Student: Here is the target, a nucleotidyltransferase family protein from Pseudomonadota: MTPDEFITAALRNPINAAILHVIRRIDLPDAWLVSGCLVQTVWNVRTGRPVDHGILDYDVFYSDPDTTWEAEDAVIKRVAAQLTGVDAKVEVRNQARVHLWYPAKHGRPYPALTCSTDGIDRFLTANTQVGLRLVLDGYELYAPKGLSDIEKMIVRPNYTANFTAANYAAKAARWKALWPEITVIAPDE

And here is the starting design, a 67-residue minibinder: RYFISDSLFFSAIREFLSEFSDSDRREFRRLAGDVDDDDDDEEFYFRLADAYYSFYNYWRRRRRRRR

Modelled complex:
């Protein structure tokens, strides 16, 4: 699968396209559409499913040194105002503030990130380590693990300090129910 | 990192619409008809994306009524 093929397939979902243009229009700093909504759209297209099959969440990462809750809430509201009528949840997270709430919520430490691609590098599975954004001359795709696992419908662990086999198994089971074609790689011990 | 031409957006829209009826395609053209005459700038692409999103919401509401 080429980057052109991945991006063309991901853009067949009008919600993906709308979010990409909204985050560019409001000039959200270091902003990317990321992870599941891209991969799941590509799987839907390649398996002949509706483009929105099984997609519950659309994830946006951005990075702003204003780490206040109020600044993030204002960004969430600005994005939501542009996207009325969406059933799915559009989640917007300032990557520079994740370390301020992650330990209280998940009981584990989280480093202070300096950019949105640092957040993409920490996704639970290799196939979800993707981000897409609109740039002046087109699209920028960040895919540090390539596109091969996505094309082959392989779910594979990404071992970071925040990886747990339990979270991986739960995510893989949910995805297997929605896309039975996936191959789930057992985590190492 | 990969840097890819904005022409892919038109290709994606065409592929999305390929599964729709002629009446649905006419509705998209009606929404997109307001996206004309702009210089090939960011505003043109914003308007096209808005039309694409509006059409999706129209189609999604129809799909629910048929299910």
């Amino acid at each position: 699968m080429t980057p052109d093929e991945f991006i063309t397939a991901a853009l067949r979902n009008p919600i993906n396209a709308a979010i990409l243009h909204v985050i560019r229009r409001i000039d959200l700093p270091d902003a990317w559409l990321v992870s599941g909504c891209l991969v799941q759209t590509v799987w839907n297209v390649r398996t002949g499913r509706p483009v929105d099959h099984g997609i519950l969440d659309y994830d946006v990462f951005y990075s702003d040194p204003d780490t206040t809750w109020e600044a993030e809430d204002a960004v969430i509201k600005r994005v939501a105002a542009q996207l009325t009528g969406v059933d799915a949840k559009v989640e917007v997270r300032n990557q520079a503030r994740v370390h301020l709430w992650y330990p209280a919520k998940h009981g584990r430490p989280y480093p202070a990130l300096t950019c949105s691609t640092d957040g993409i590098d920490r996704f639970l599975t290799a196939n979800t380590q993707v981000g897409l954004r609109l740039v002046l001359d087109g699209y920028e795709l960040y895919a540090p693990k390539g596109l091969s696992d996505i094309e082959k419908m392989i779910v594979r662990p990404n071992y970071t300090a925040n990886f747990t086999a339990a979270n991986y198994a739960a995510k893989a089971a949910r995805w297997k129910a929605l896309w039975p074609e996936i191959t789930v790689i057992a985590p190492d011990e | 990192r990969y840097f890819i031409s904005d022409s892919l957006f038109f290709s994606a829209i065409r592929e999305f619409l390929s599964e729709f009826s002629d009446s649905d395609r006419r509705e998209f053209r009606r929404l997109a008809g307001d996206v004309d005459d702009d210089d090939d700038d960011e505003e043109f692409y914003f308007r096209l994306a808005d039309a694409y999103y509006s059409f999706y919401n129209y189609w999604r509401r129809r799909r629910r009524r048929r299910r």

Where do they meet?

Tutor: The binder's short strand pairs with the target's backbone at Y139 and L141. Its first and third helices cover the target's I7, L11, P14, A17 and H21, with salt bridges around the edge. All structures and binding outcomes here are computed predictions, not measurements.

Student: Taking that as the working design, is the F3L, A12G mutant better, worse or the same?

Tutor: Far worse, by prediction. Binder F3 rests against target E140, and binder A12 against target T8, L11 and R12. The mutant cannot be placed reliably. Glycine may loosen the helix, but either change could be responsible.

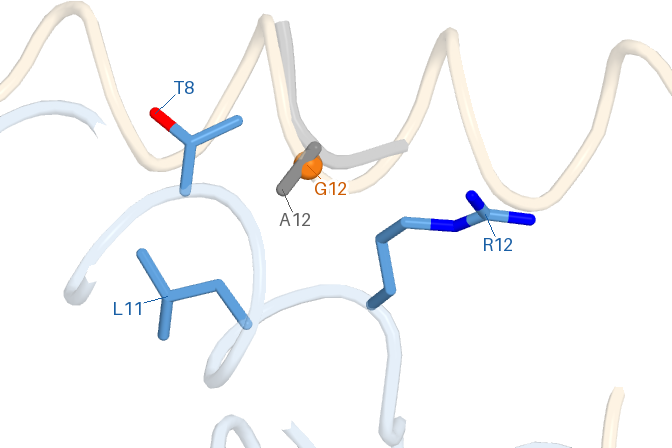
A12G beside target T8, L11 and R12, with the old side chain gray, the new one orange and target residues blue. Here and below, any dashes link polar atoms that lie close in one sampled model; a bond that most other predictions lack is treated as absent in the text.

Student: Would Y2E with F9Y bind any differently?

Tutor: Yes, much more weakly in the model. Binder Y2 touches target P3 and L141, while binder F9 meets target A17 and H21. Added polarity may suit these spots poorly, though no dependable structure emerges to check.

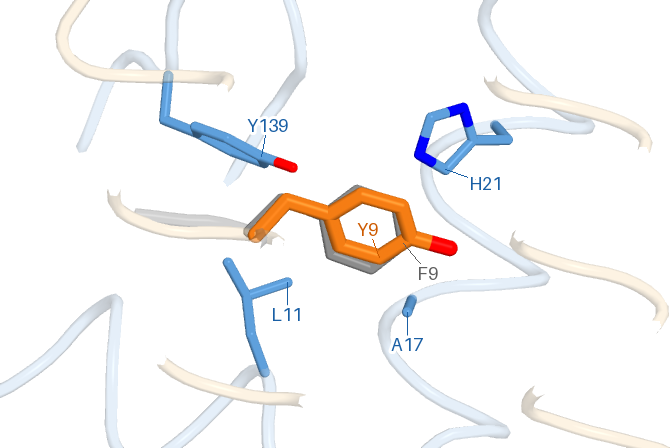
F9Y near target L11, A17, H21 and Y139.

Student: Is S5L with Y52F bad news?

Tutor: Yes, predicted binding suffers, and the placement becomes uncertain. Binder S5 only grazes the target, but Y52 hydrogen-bonds to the backbone of target L11 and R12. Losing its hydroxyl is a plausible cause, though S5L may contribute.

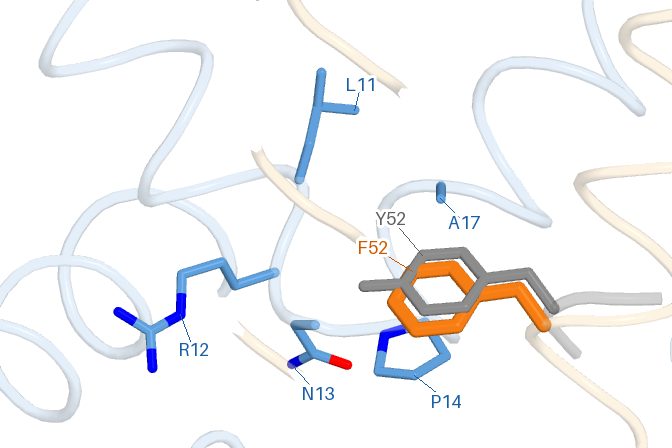
Y52F near target L11, R12, P14 and A17.

Student: Would ordering E15K give me a better binder?

Tutor: No, expect an equivalent one. Lysine lies against target R12 as glutamate does, so charge seems unimportant here. Binder R1 also loses its contacts, at no evident cost. We keep the starting design.

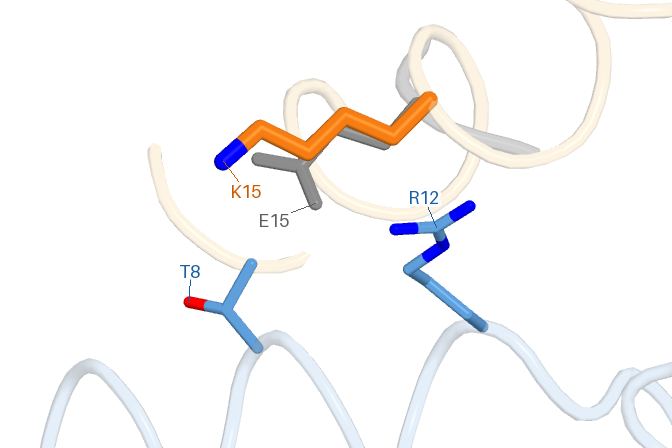
E15K beside target T8 and R12.

Student: What does Y52H do to the strength of the complex?

Tutor: It weakens it greatly in the prediction, leaving no trustworthy arrangement. Histidine is shorter, and probably cannot both cover target P14 and A17 and reach the backbone as tyrosine does.

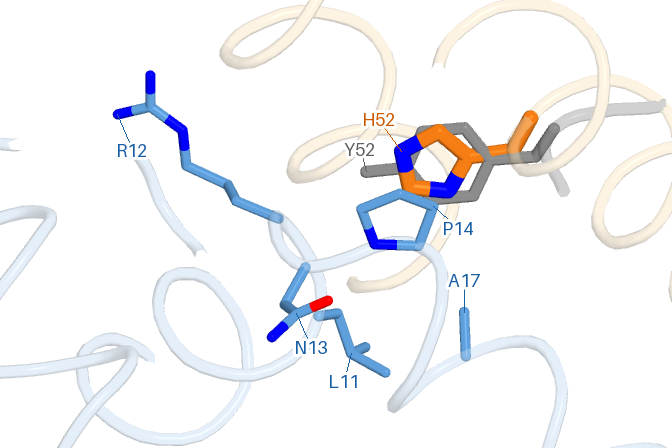
Y52H with target L11, R12, P14 and A17.

Student: Does E19K with R63L hurt or help?

Tutor: Neither, as modelled, so neither change is kept. Binder position 19 trades a salt bridge with target R12 for a like-charge pairing, and position 63 loses its bridge to target D52. Both bridges appear dispensable.

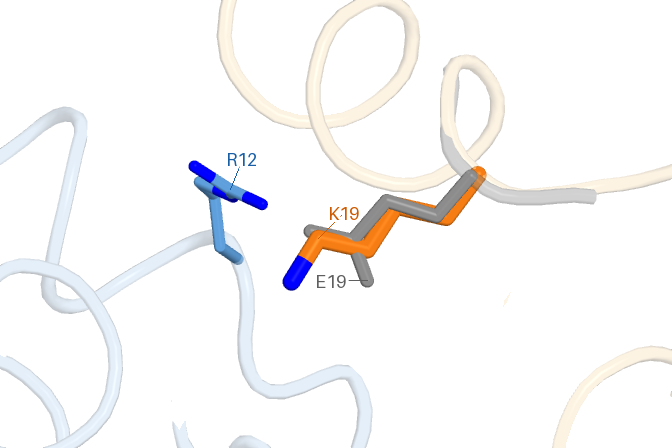
E19K beside target R12.

Student: Is I4V with Y52R better, worse or the same?

Tutor: Predicted to be far worse, with no reliable placement. Binder I4 nestles against target P3, D4 and I7, and valine offers less bulk there. Arginine removes the ring lying on target P14 and A17. The two effects cannot be separated.

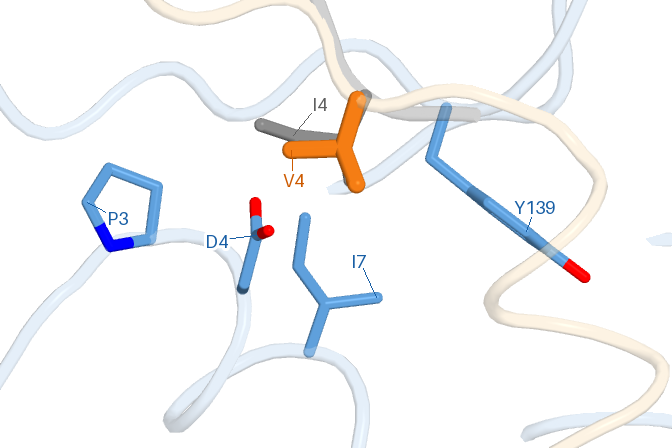
I4V among target P3, D4, I7 and Y139.

Student: Would A12S bind any differently?

Tutor: No, computed binding is essentially unchanged. Serine keeps alanine's contact with target L11, loses R12 and hydrogen-bonds to the backbone of T8. A small polar group evidently fits, but the working design keeps alanine.

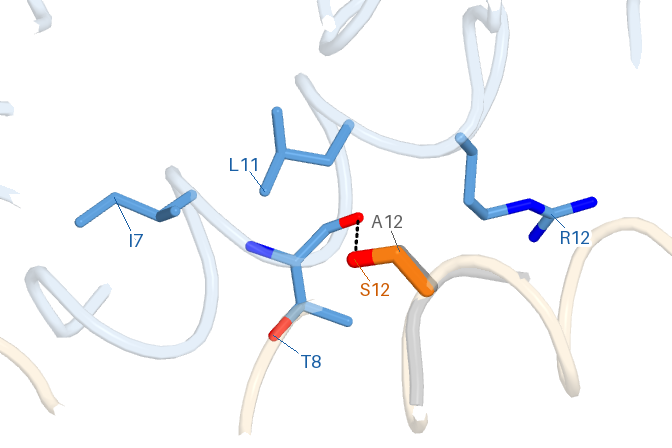
A12S near target I7, T8, L11 and R12.

Student: Is R1L with Y56L bad news for binding?

Tutor: Yes, it is predicted to suffer badly. Binder R1 touches target W32 and pairs with E140, while binder Y56 covers target P14 and I15 and hydrogen-bonds to D52. The mutant's own contacts are uncertain. Since R1's contacts vanish harmlessly in the E15K mutant, I suspect Y56L, without proof.

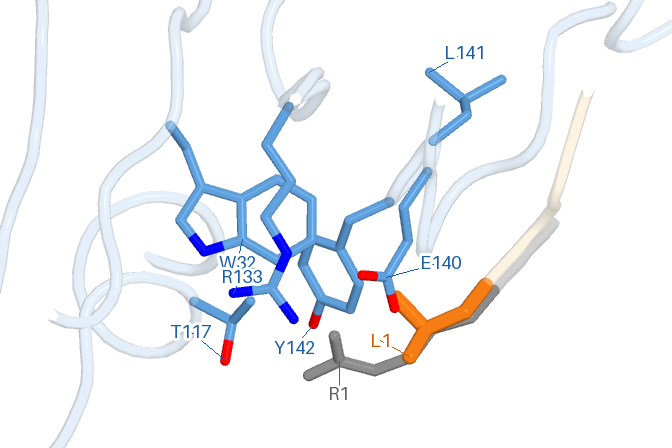
R1L near target W32, R133 and E140.

Student: Would ordering F3H with D6M give me a better binder?

Tutor: Yes, a better one by prediction, and it becomes the working design. Histidine keeps phenylalanine's contact with target E140. Where aspartate hardly reaches the target, methionine lies against its L134, G138 and Y139, and a backbone hydrogen bond forms with its D137. Filling that greasy patch may explain the gain, though neither change is tested alone.

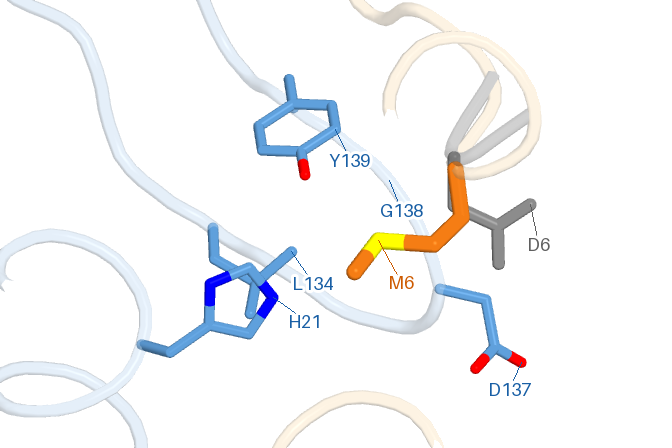
D6M beside target L134, D137, G138 and Y139.

Student: What does R1E with Y53F do to the strength of the complex?

Tutor: Nothing notable in the model, so the working design stands. Binder F53 still touches target A18, L83 and V86, without tyrosine's hydrogen bonds to the backbone. Binder positions 1 to 3 lose contacts too, suggesting that this tip contributes little.

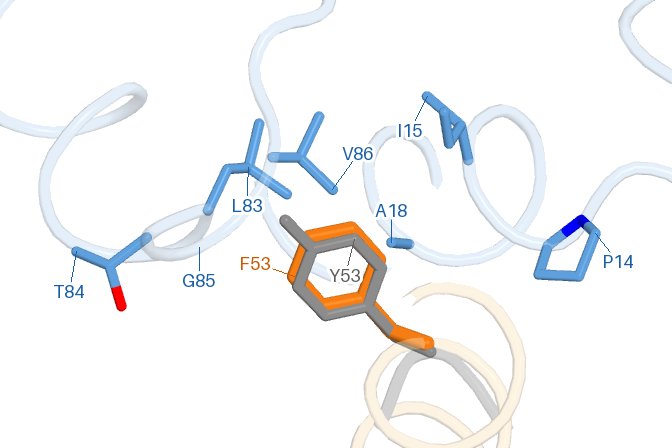
Y53F near target A18, L83, T84 and V86.

Student: Tell me whether Y52W hurts or helps.

Tutor: It hurts predicted binding severely. Tryptophan still covers target P14 and A17, but the hydrogen bonds to the backbone of L11 and R12 disappear, along with some contacts elsewhere. An aromatic ring alone seems insufficient.

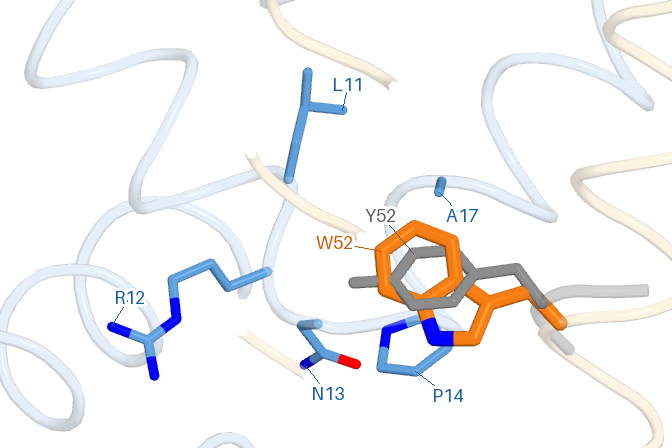
Y52W against target L11, R12, P14 and A17.

Student: Is Y2W with F16L better, worse or the same?

Tutor: Far worse, as computed, and no convincing complex emerges. Binder Y2 sits on target P3 and L141, and binder F16 on target P14. Tryptophan may crowd the first spot, or leucine may underfill the second.

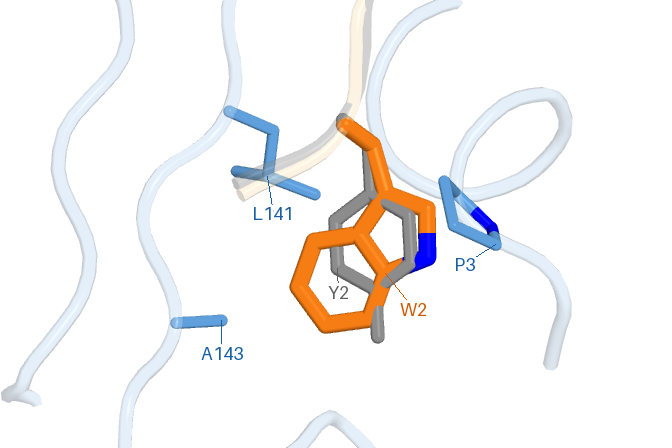
Y2W near target P3, L141 and A143.

Student: Would L8V bind any differently?

Tutor: Yes, more strongly by prediction, so it joins the working design. Valine keeps leucine's contacts with target D4 and I7 and adds Y139, while binder F9 shifts from target A17 to L11. The shorter side chain may let the helix settle more snugly.

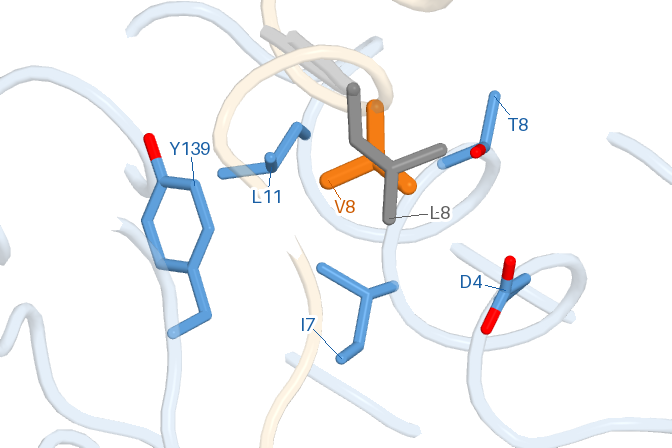
L8V among target D4, I7, L11 and Y139.

Student: Is Y53A with N57I bad news?

Tutor: No, good news: predicted binding rises, and both changes are kept. Alanine gives up tyrosine's contacts with target A18, L83 and T84 and touches P14. Isoleucine meets target I15 and V86, where asparagine only brushes the nearby loop. The salt bridge to target R25 also passes from binder D50 to E43. Less bulk at 53 may make room for hydrophobic contact a turn later, but the credit belongs to the pair.

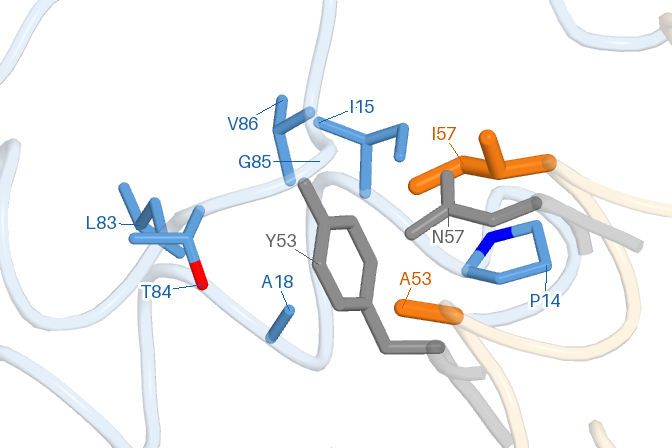
Y53A and N57I near target P14, I15, A18, L83 and V86.

Student: Would ordering I4N with M6L give me a better binder?

Tutor: No, expect a worse one. Asparagine gains hydrogen bonds to target D4 and Y139 but loses contact with P3, and leucine no longer reaches target L134. The new polar bonds apparently do not repay the lost packing.

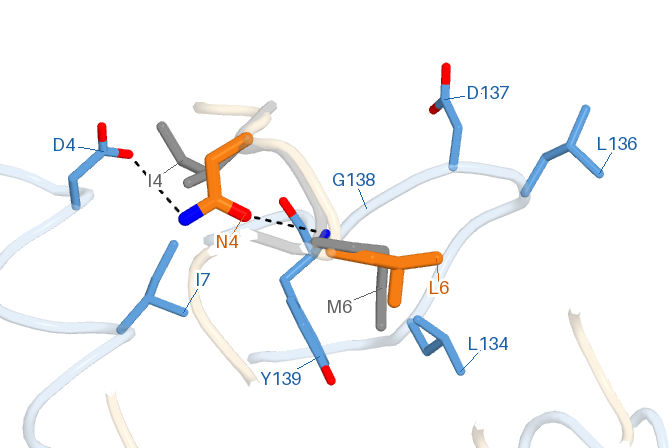
I4N and M6L near target D4, I7, L134 and Y139.

Student: What does M6Y do to the strength of the complex?

Tutor: It weakens it in the model. Tyrosine touches the same target residues as methionine, but the backbone hydrogen bond to target D137 goes, and contacts along the binder's third helix shift. The rigid ring may fit less well than a flexible chain.

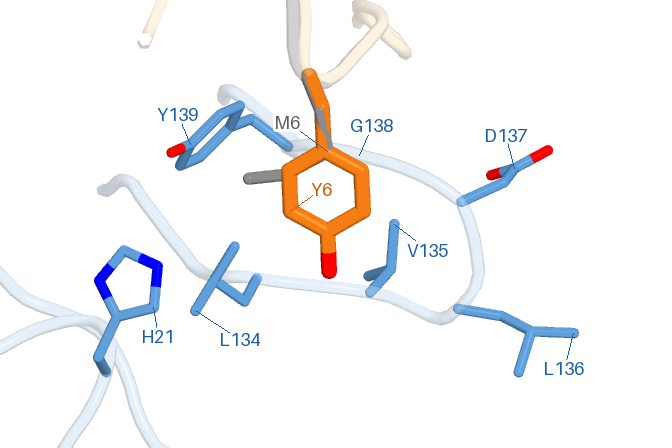
M6Y beside target L134, D137, G138 and Y139.

Student: Which design comes out best overall?

Tutor: The one carrying F3H, D6M, L8V, Y53A and N57I, predicted to bind far better than the start, with a confidently modelled interface: RYHISMSVFFSAIREFLSEFSDSDRREFRRLAGDVDDDDDDEEFYFRLADAYASFYIYWRRRRRRRR

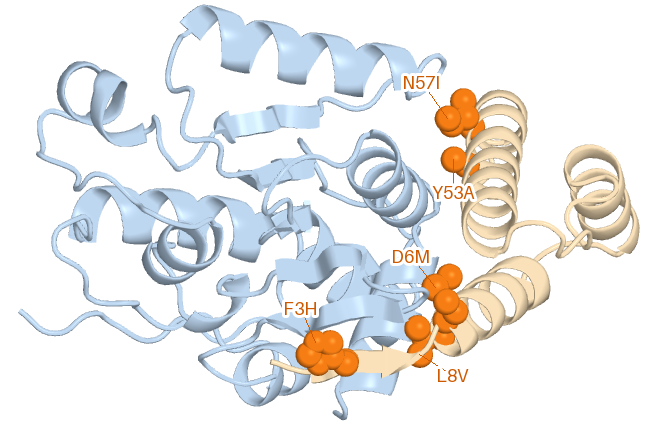
The final complex, with the target pale blue, the binder pale orange and side chains that differ from the start as orange spheres.

Student: So what does this target want from a binder?

Tutor: The predictions favor close hydrophobic packing, supported by hydrogen bonds to the target's backbone. The clearest preference is tyrosine at binder position 52, with its ring on target P14 and A17 and its hydroxyl at the backbone of L11 and R12.

Around target I7, L134 and Y139, they favor nonaromatic, greasy side chains: binder I4, a flexible M6 and a compact V8. Near target P14, I15 and V86, they favor a small residue at binder 53 paired with isoleucine at 57. Position 12 accepts alanine or serine. The binder's aromatic Y2, F9, F16 and Y56 look worth keeping, though that evidence comes only from paired changes.

The predictions argue against replacing binder Y52 or putting tyrosine at 6 and, less certainly, against glycine at 12 or a polar residue at 4. The charges at binder 15, 19 and 63 seem to matter little, so fit deserves attention before salt bridges at the edge.